A surface that mixes acidic and hydrophobic side chains asks two things of a binder: charged partners for the carboxylates, and well-fitted nonpolar groups for the patches between them. The largely helical site on this HEPN domain-containing protein from Actinomycetes is such a surface, and the binder facing it is a 74-residue minibinder. Every structure and every effect on binding described here is computed, not measured.

Target: MAGTRECNSVVTAGRLSKAVEFFDAAEHLEDEMPNAAGDLFVDAGIAASDVICCVRLGVHSSGGTHSEAITLLRTADSGSEKYLSTLLGLKDKAAYTHQDLSTAECKKMNRAASHLVETAKRVTASASHKPDTEKQRQPDR

Starting binder: SSERFERVARAIIDVLLRRAALDGYPPDARAALRSVLSRILREELGGSPDPEWAERMFERFLEEFEERMRRLLQ

The predicted pose of the binder on its target:
């Protein structure tokens, strides 16, 4: 599929670590530097979306449109895509209007990114606890 | 942990440099960065780090931030 890239457990783990780092950093900046916090909430949400897609689909969005990334996430975890849509929509609005994020907008980004990061943690943990049925899907062929 | 503090601190420095390229250098950026880093350090180390070590960590990150910012503004 155009605009996707295959992933493995190493990529997935690294992306989850980044999602958590970006989210933590955003929360520390939120009150004093909302535009920087917003940038990091978006980065966290994208990284978390990549994790969810990697775990559930074996691929993540790469080089595609916002709409394609949102659709892929919906396929991986129906209901999560609204949080990614919120993050990307507020980023586009701020860029288009050249205006600072409001306090309310930044809190909305916090909640959306938080949901995606927590979902990414949950789906990763669930995949690790499944009984091992052999890795027949490994790409050595 | 000290590793987690460093990773979060670097994410903050990177985003602030990105915003400075877009918005210009804010006049209180050093003080704001120090305040944020101090809060993170207390959270990551349980609120009782060795004072001399903490000052060296802050100085290291603040100097890195200022050096990169100076290059950006040239």
């Amino acid at each position: 599929m155009a605009g996707t890239r295959e992933c493995n457990s190493v990529v997935t783990a690294g992306r989850l670590s980044k999602a958590v780092e970006f989210f933590d950093a955003a929360e520390h900046l939120e009150d004093e530097m909302p535009n920087a916090a917003g940038d990091l909430f978006v980065d966290a949400g994208i990284a978390a979306s990549d994790v969810i897609c990697c775990v559930r689909l074996g691929v993540h969005s790469s080089g595609g449109t916002h709409s394609e990334a949102i659709t892929l996430l919906r396929t991986a975890d129906s209901g999560s895509e609204k949080y990614l849509s919120t993050l990307l929509g507020l980023k586009d609005k701020a860029a288009y209007t050249h205006q600072d994020l409001s306090t309310a907008e930044c809190k909305k980004m916090n909640r959306a990114a938080s949901h995606l990061v927590e979902t990414a943690k949950r789906v990763t943990a669930s995949a690790s606890h499944k009984p091992d049925t052999e890795k027949q899907r490994q790409p050595d062929r | 942990s000290s590793e987690r503090f460093e990773r979060v601190a670097r994410a903050i420095i990177d985003v602030l440099l990105r915003r400075a390229a877009l918005d210009g250098y804010p006049p209180d950026a050093r003080a704001a960065l120090r305040s944020v880093l101090s809060r993170i350090l207390r959270e990551e180390l349980g609120g009782s780090p060795d004072p001399e070590w903490a000052e060296r960590m802050f100085e290291r990150f603040l100097e890195e931030f200022e050096e990169r910012m100076r290059r950006l503004l040239q």

The binder's first helix lays V8, I12, V15 and L16 along a strip that includes target A25, L29, M33, A36 and L40. Binder R4 and R7 pair with target D24 and E21, while binder R18 and R19 meet target D39, with R18 also reaching target D43. The second helix covers target H28 and L29. This sequence is the first lead, and each design edits the current lead.

## Design 1: I12M and P49V

The predicted affinity of the I12M, P49V variant comes out far behind the current lead. Binder I12 packs against target A25 and L29, whereas methionine keeps only L29. A flexible chain may fill this spot less well than a branched one. Loop position 49 makes no stable target contact either way, but losing proline could affect the fold.

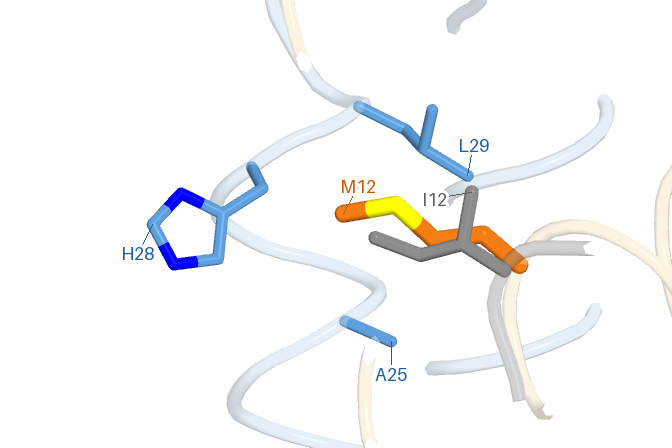
I12M near target A25, H28 and L29, with the old side chain in gray, the new one in orange and target residues in blue. In every panel, a dashed line is a polar contact in that particular model; some don't hold up in repeat predictions, and the text doesn't count them.

## Design 2: R7K and V15W

The binder carrying R7K and V15W is predicted to bind far more weakly than the current lead. No reliable pose emerges, so the new contacts are unknown. In the lead, binder R7 pairs with target E21, and binder V15 nestles against target A36, D39 and L40. Lysine preserves the charge, making tryptophan's bulk the likelier problem.

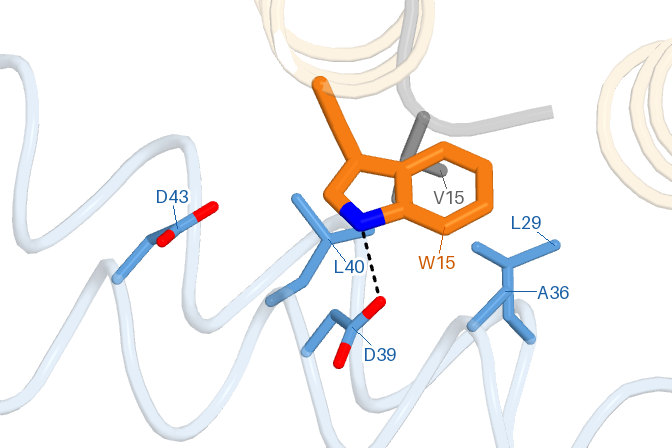
V15W with target L29, A36, D39, L40 and D43.

## Design 3: D23M

For D23M, the model expects binding to fall. Binder D23, on the first helix, only grazes target N35, while methionine reaches target T97 and H98. Binder R19 gains a hydrogen bond to the backbone of target A94, but binder V15 loses target A36. New contacts at the edge may come at the expense of the central fit.

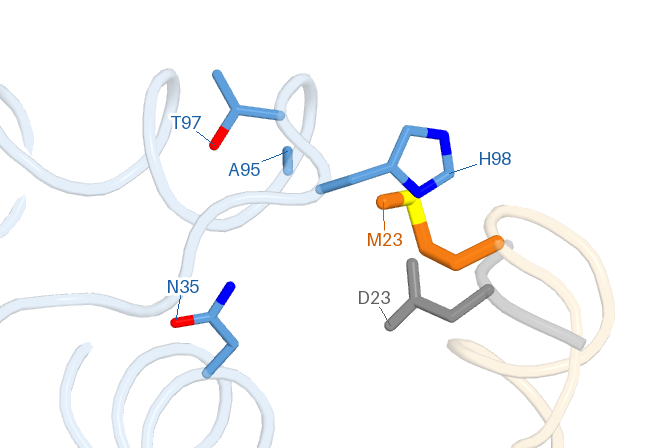
D23M with target N35, A95, T97 and H98.

## Design 4: I40V

In terms of predicted binding, I40V is an improvement, and it becomes the current lead. Both side chains rest on target H28. With the smaller valine, binder E43 also packs against that histidine, suggesting that the second helix settles more snugly. The gain comes even though binder E44 now lies near the like-charged target D24.

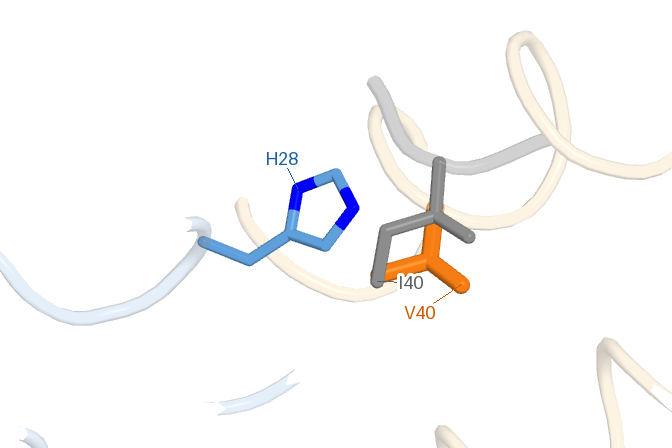
I40V beside target H28.

## Design 5: R18K and R19F

With R18K and R19F in place, predicted binding falls sharply. Binder R18 bridges target D39 and D43, but lysine holds only D39. Phenylalanine at 19 keeps the packing on target N35 and A36 but cannot form arginine's salt bridge to D39. Binder A11 also loses target F22, while binder E44 gains a hydrogen bond to target H28. Weaker charge pairing plausibly dominates.

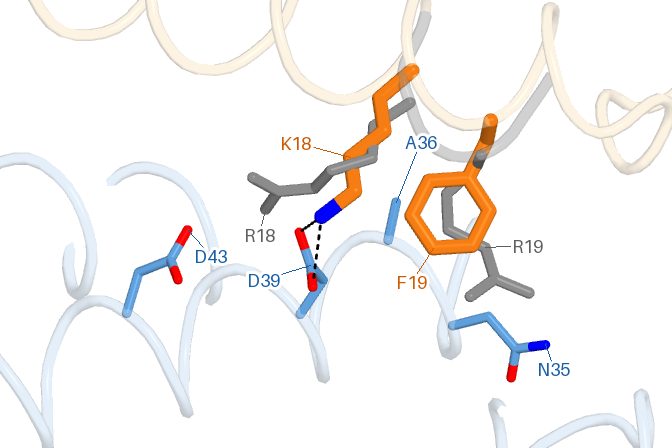
R19F and R18K with target N35, A36, D39 and D43.

## Design 6: D28G and A32Q

The D28G, A32Q variant has higher predicted affinity and takes over as the current lead. Binder loop position 28 has no lasting target contact before or after. Position 32, on the second helix, only brushes target E32 and M33 as either residue. The contacts do not explain the gain, and neither edit can be credited alone.

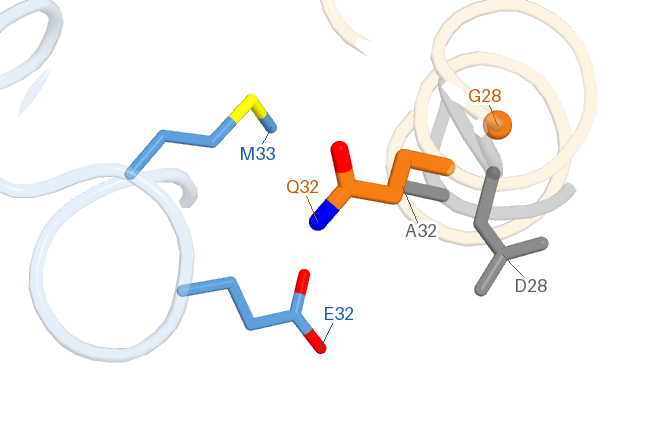
A32Q and D28G, with target E32 and M33.

## Design 7: R19L and E43H

Set against the current lead, the predicted affinity of the R19L, E43H variant comes out far behind. Leucine still packs on target N35 and A36 but gives up the salt bridge to target D39. Histidine at binder position 43 trades a hydrogen bond to target H28 for packing. Binder Q32 settles against target M33, which apparently cannot offset the lost polar interactions.

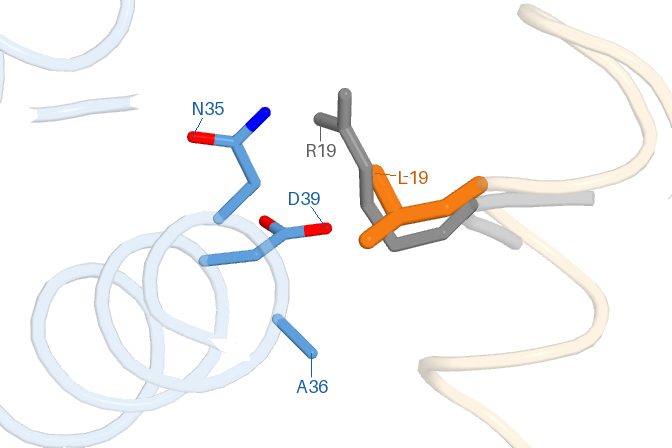
R19L with target N35, A36 and D39.

## Design 8: V15L and E44Y

The binder carrying V15L and E44Y is expected to underperform the current lead by a wide margin. Tyrosine removes the negative charge near target D24, but the complex has no dependable pose to inspect. Both enlargements of binder V15 have ended this way, hinting at little room against target A36 and L40, though each came with another edit.

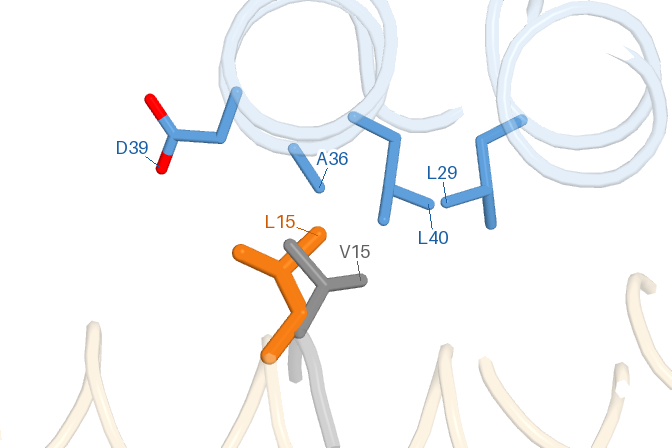
V15L with target L29, A36, D39 and L40.

## Design 9: R19T and V40L

For R19T with V40L, the model expects binding to fall steeply. Short, neutral threonine scarcely reaches target A36 and loses target N35 and D39. Leucine at binder position 40 stays on target H28, as valine does. The clearer damage is at position 19, although leucine's extra size may contribute.

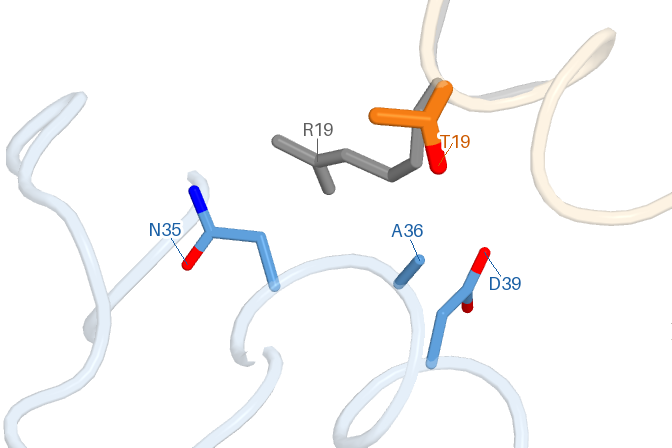
R19T with target N35, A36 and D39.

## Design 10: S35R

In terms of predicted binding, S35R is neither a gain nor a loss, so the lead stays. Binder S35 has no regular target partner, while arginine forms a salt bridge with target E32. Meanwhile binder A11 loses target F22, and binder E43 loses its hydrogen bond to target H28. These changes may roughly cancel.

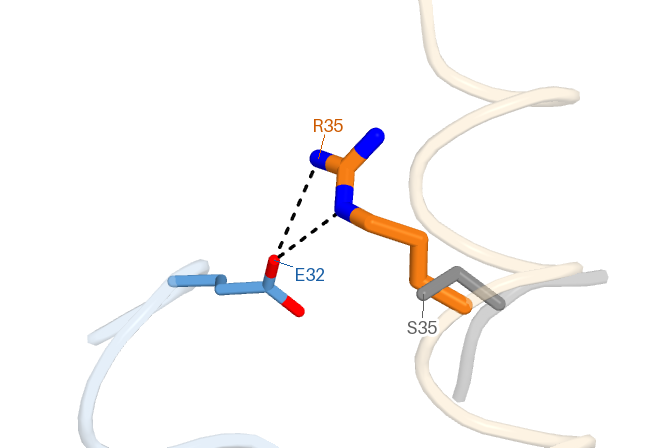
S35R beside target E32.

## Design 11: L22F and E44R

With L22F and E44R in place, predicted binding falls. Arginine at binder position 44 turns a like-charge approach to target D24 into packing and a salt bridge. Binder L22 makes no consistent target contact, and phenylalanine only skims target A95. The contacts look favorable and leave the loss unexplained.

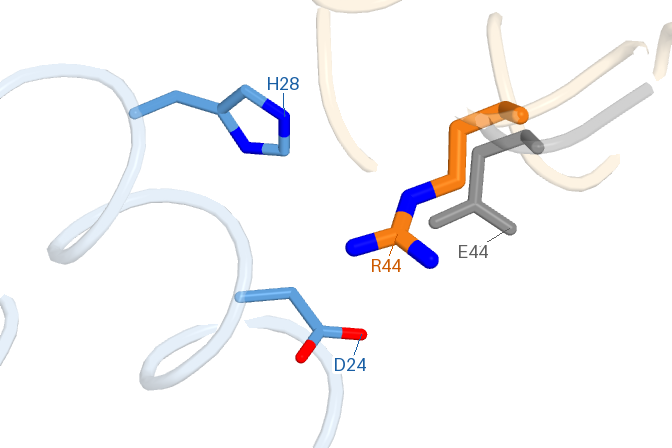
E44R with target D24 and H28.

## Design 12: R19Q

The R19Q variant has much lower predicted affinity than the current lead. Glutamine preserves the packing on target N35 and A36 and even hydrogen-bonds to target D39, but it carries no charge. This lone edit is the best evidence that the salt bridge matters, and it agrees with the phenylalanine, leucine and threonine variants.

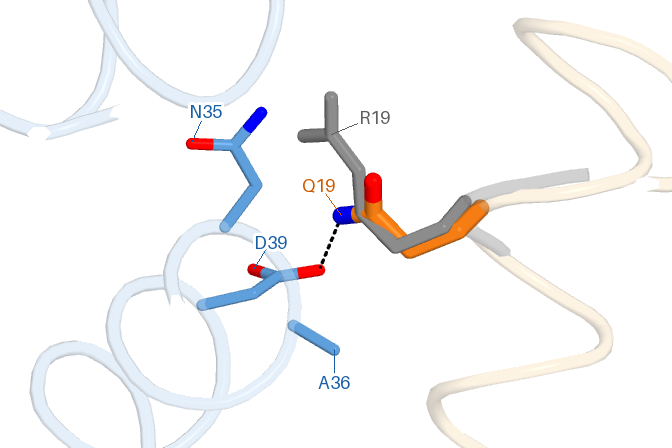
R19Q with target N35, A36 and D39.

## Design 13: Q32I

The computed affinity of the Q32I variant comes out far behind the current lead. Binder Q32 lies lightly against target E32 and M33, and with isoleucine no trustworthy pose is found. Branching close to the backbone may disturb the helix or crowd the interface in a way that alanine and glutamine do not.

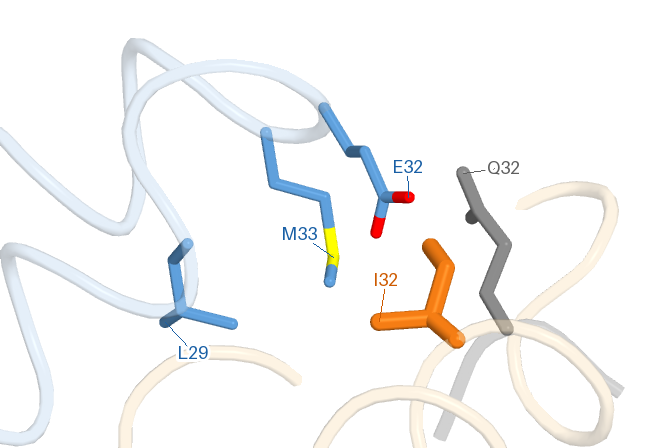
Q32I, laid onto the earlier design's pose, with target L29, E32 and M33.

## Design 14: L16I and R18M

The binder carrying L16I and R18M is predicted to underperform the current lead. Isoleucine packs on target M33, which binder L16 only grazes in this lead. Methionine at 18 rests against target D39 but forfeits the salt bridges to target D39 and D43. The missing charge is a plausible cause, though it is not isolated.

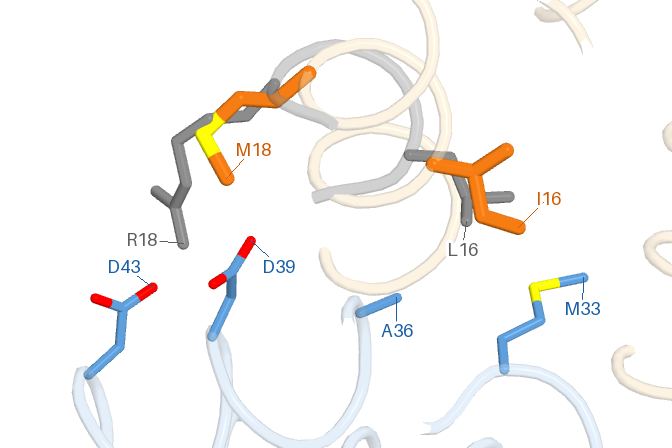
R18M and L16I with target M33, A36, D39 and D43.

## Design 15: L16V and D23E

For L16V with D23E, the model expects binding to fall. Valine packs on target M33, glutamate just reaches target N35, and binder V36 gains target H28, none of which explains the drop. Like isoleucine, valine suits a helix less well than leucine, which could contribute to both results at position 16.

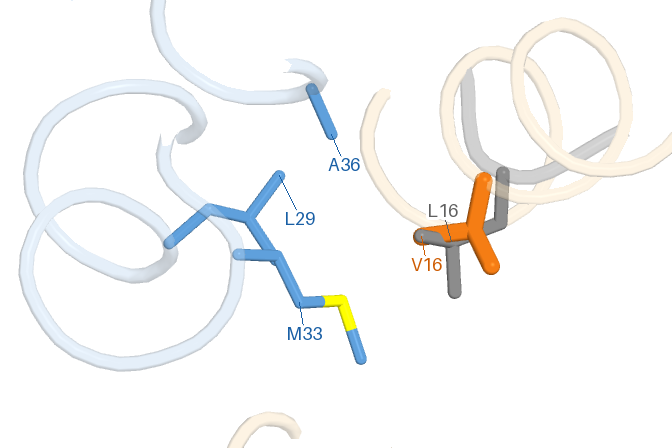
L16V with target L29, M33 and A36.

## Design 16: I12V and R39A

In terms of predicted binding, I12V with R39A is a long step backward. The variant cannot be placed on the target with confidence. Valine shortens the side chain covering target A25 and L29. Alanine removes binder R39's hydrogen bond to the backbone of target H28 and its salt bridge to target E32. Either loss could be responsible.

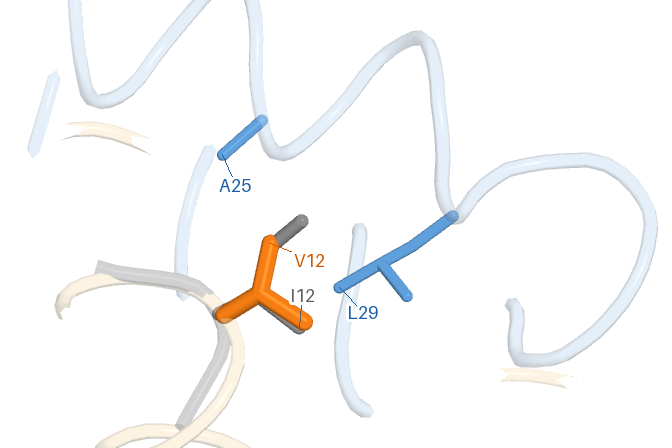
I12V with target A25 and L29.

## Design 17: V8L and A11I

With V8L and A11I in place, predicted binding rises, and this design becomes the current lead. Binder position 8 extends its packing from target A25 to E21 as well. Binder A11 touches only target F22, whereas isoleucine contacts target E21, F22, A25 and L40. Binder E44 also no longer sits close to target D24. Together, the larger side chains appear to fill spare room over the hydrophobic patch.

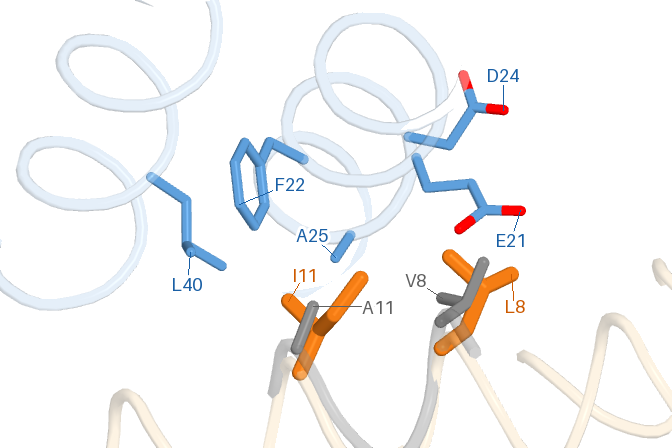
A11I and V8L with target E21, F22, D24, A25 and L40.

## Design 18: R7K and E43S

The R7K, E43S variant has predicted affinity similar to the current lead, which is retained. Lysine keeps both the packing and the salt bridge with target E21, while serine nearly loses the contact that binder E43 makes with target H28. Both edits seem tolerated here, pointing further toward V15W as the trouble in design 2.

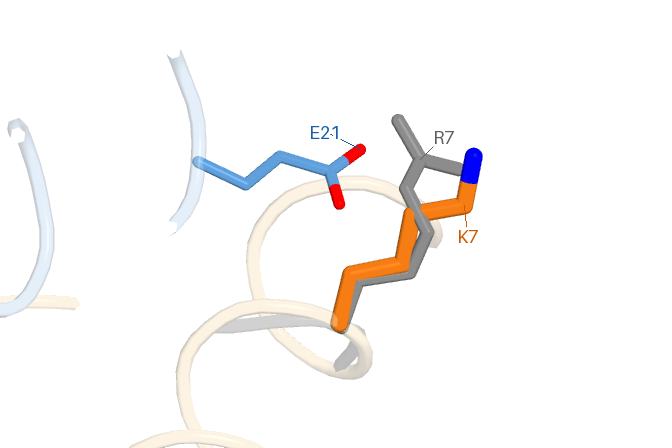
R7K beside target E21.

## What this target wants

The best design carries V8L, A11I, D28G, A32Q and I40V, and its predicted binding is far better than that of the starting binder, with a confidently modelled interface.

Final binder: SSERFERLARIIIDVLLRRAALDGYPPGARAQLRSVLSRVLREELGGSPDPEWAERMFERFLEEFEERMRRLLQ

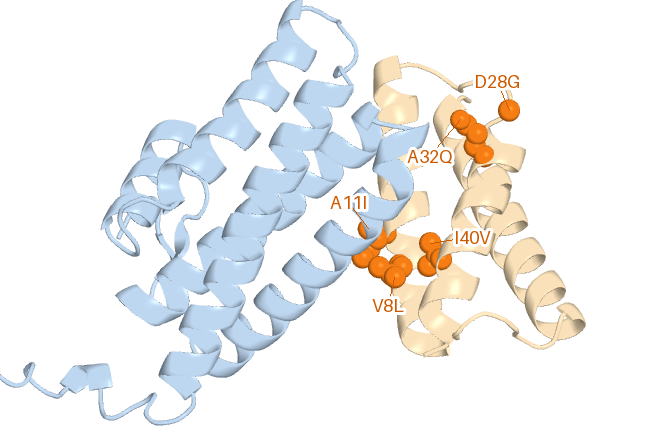
The whole final complex, with the target in pale blue, the binder in pale orange and side chains that differ from the start as orange spheres.

The predictions favor a first helix whose hydrophobic side chains are sized to each spot. Binder L8 and I11 together cover the patch around target F22 and A25, binder I12 spans target A25 and L29, and binder L16 meets target M33. Binder V15, against target A36 and L40, seems best kept small.

Positive charges should flank this strip. The strongest case is binder R19 opposite target D39, followed by binder R18 bridging target D39 and D43. At the other end, binder R4 pairs with target D24, and either arginine or lysine at binder position 7 appears to suit target E21.

On the second helix, the predictions favor valine over isoleucine at binder position 40, against target H28. The final design also keeps binder R39 on that histidine's backbone, binder V36 on target L29 and binder Q32 on target M33.

They argue against neutral residues at binder position 19, isoleucine at 32, methionine at 23 and, less certainly, bulk at 15. Extra salt bridges from binder positions 35 and 44 bring no predicted gain in the designs tried, so a new contact is best judged by how the whole complex fares.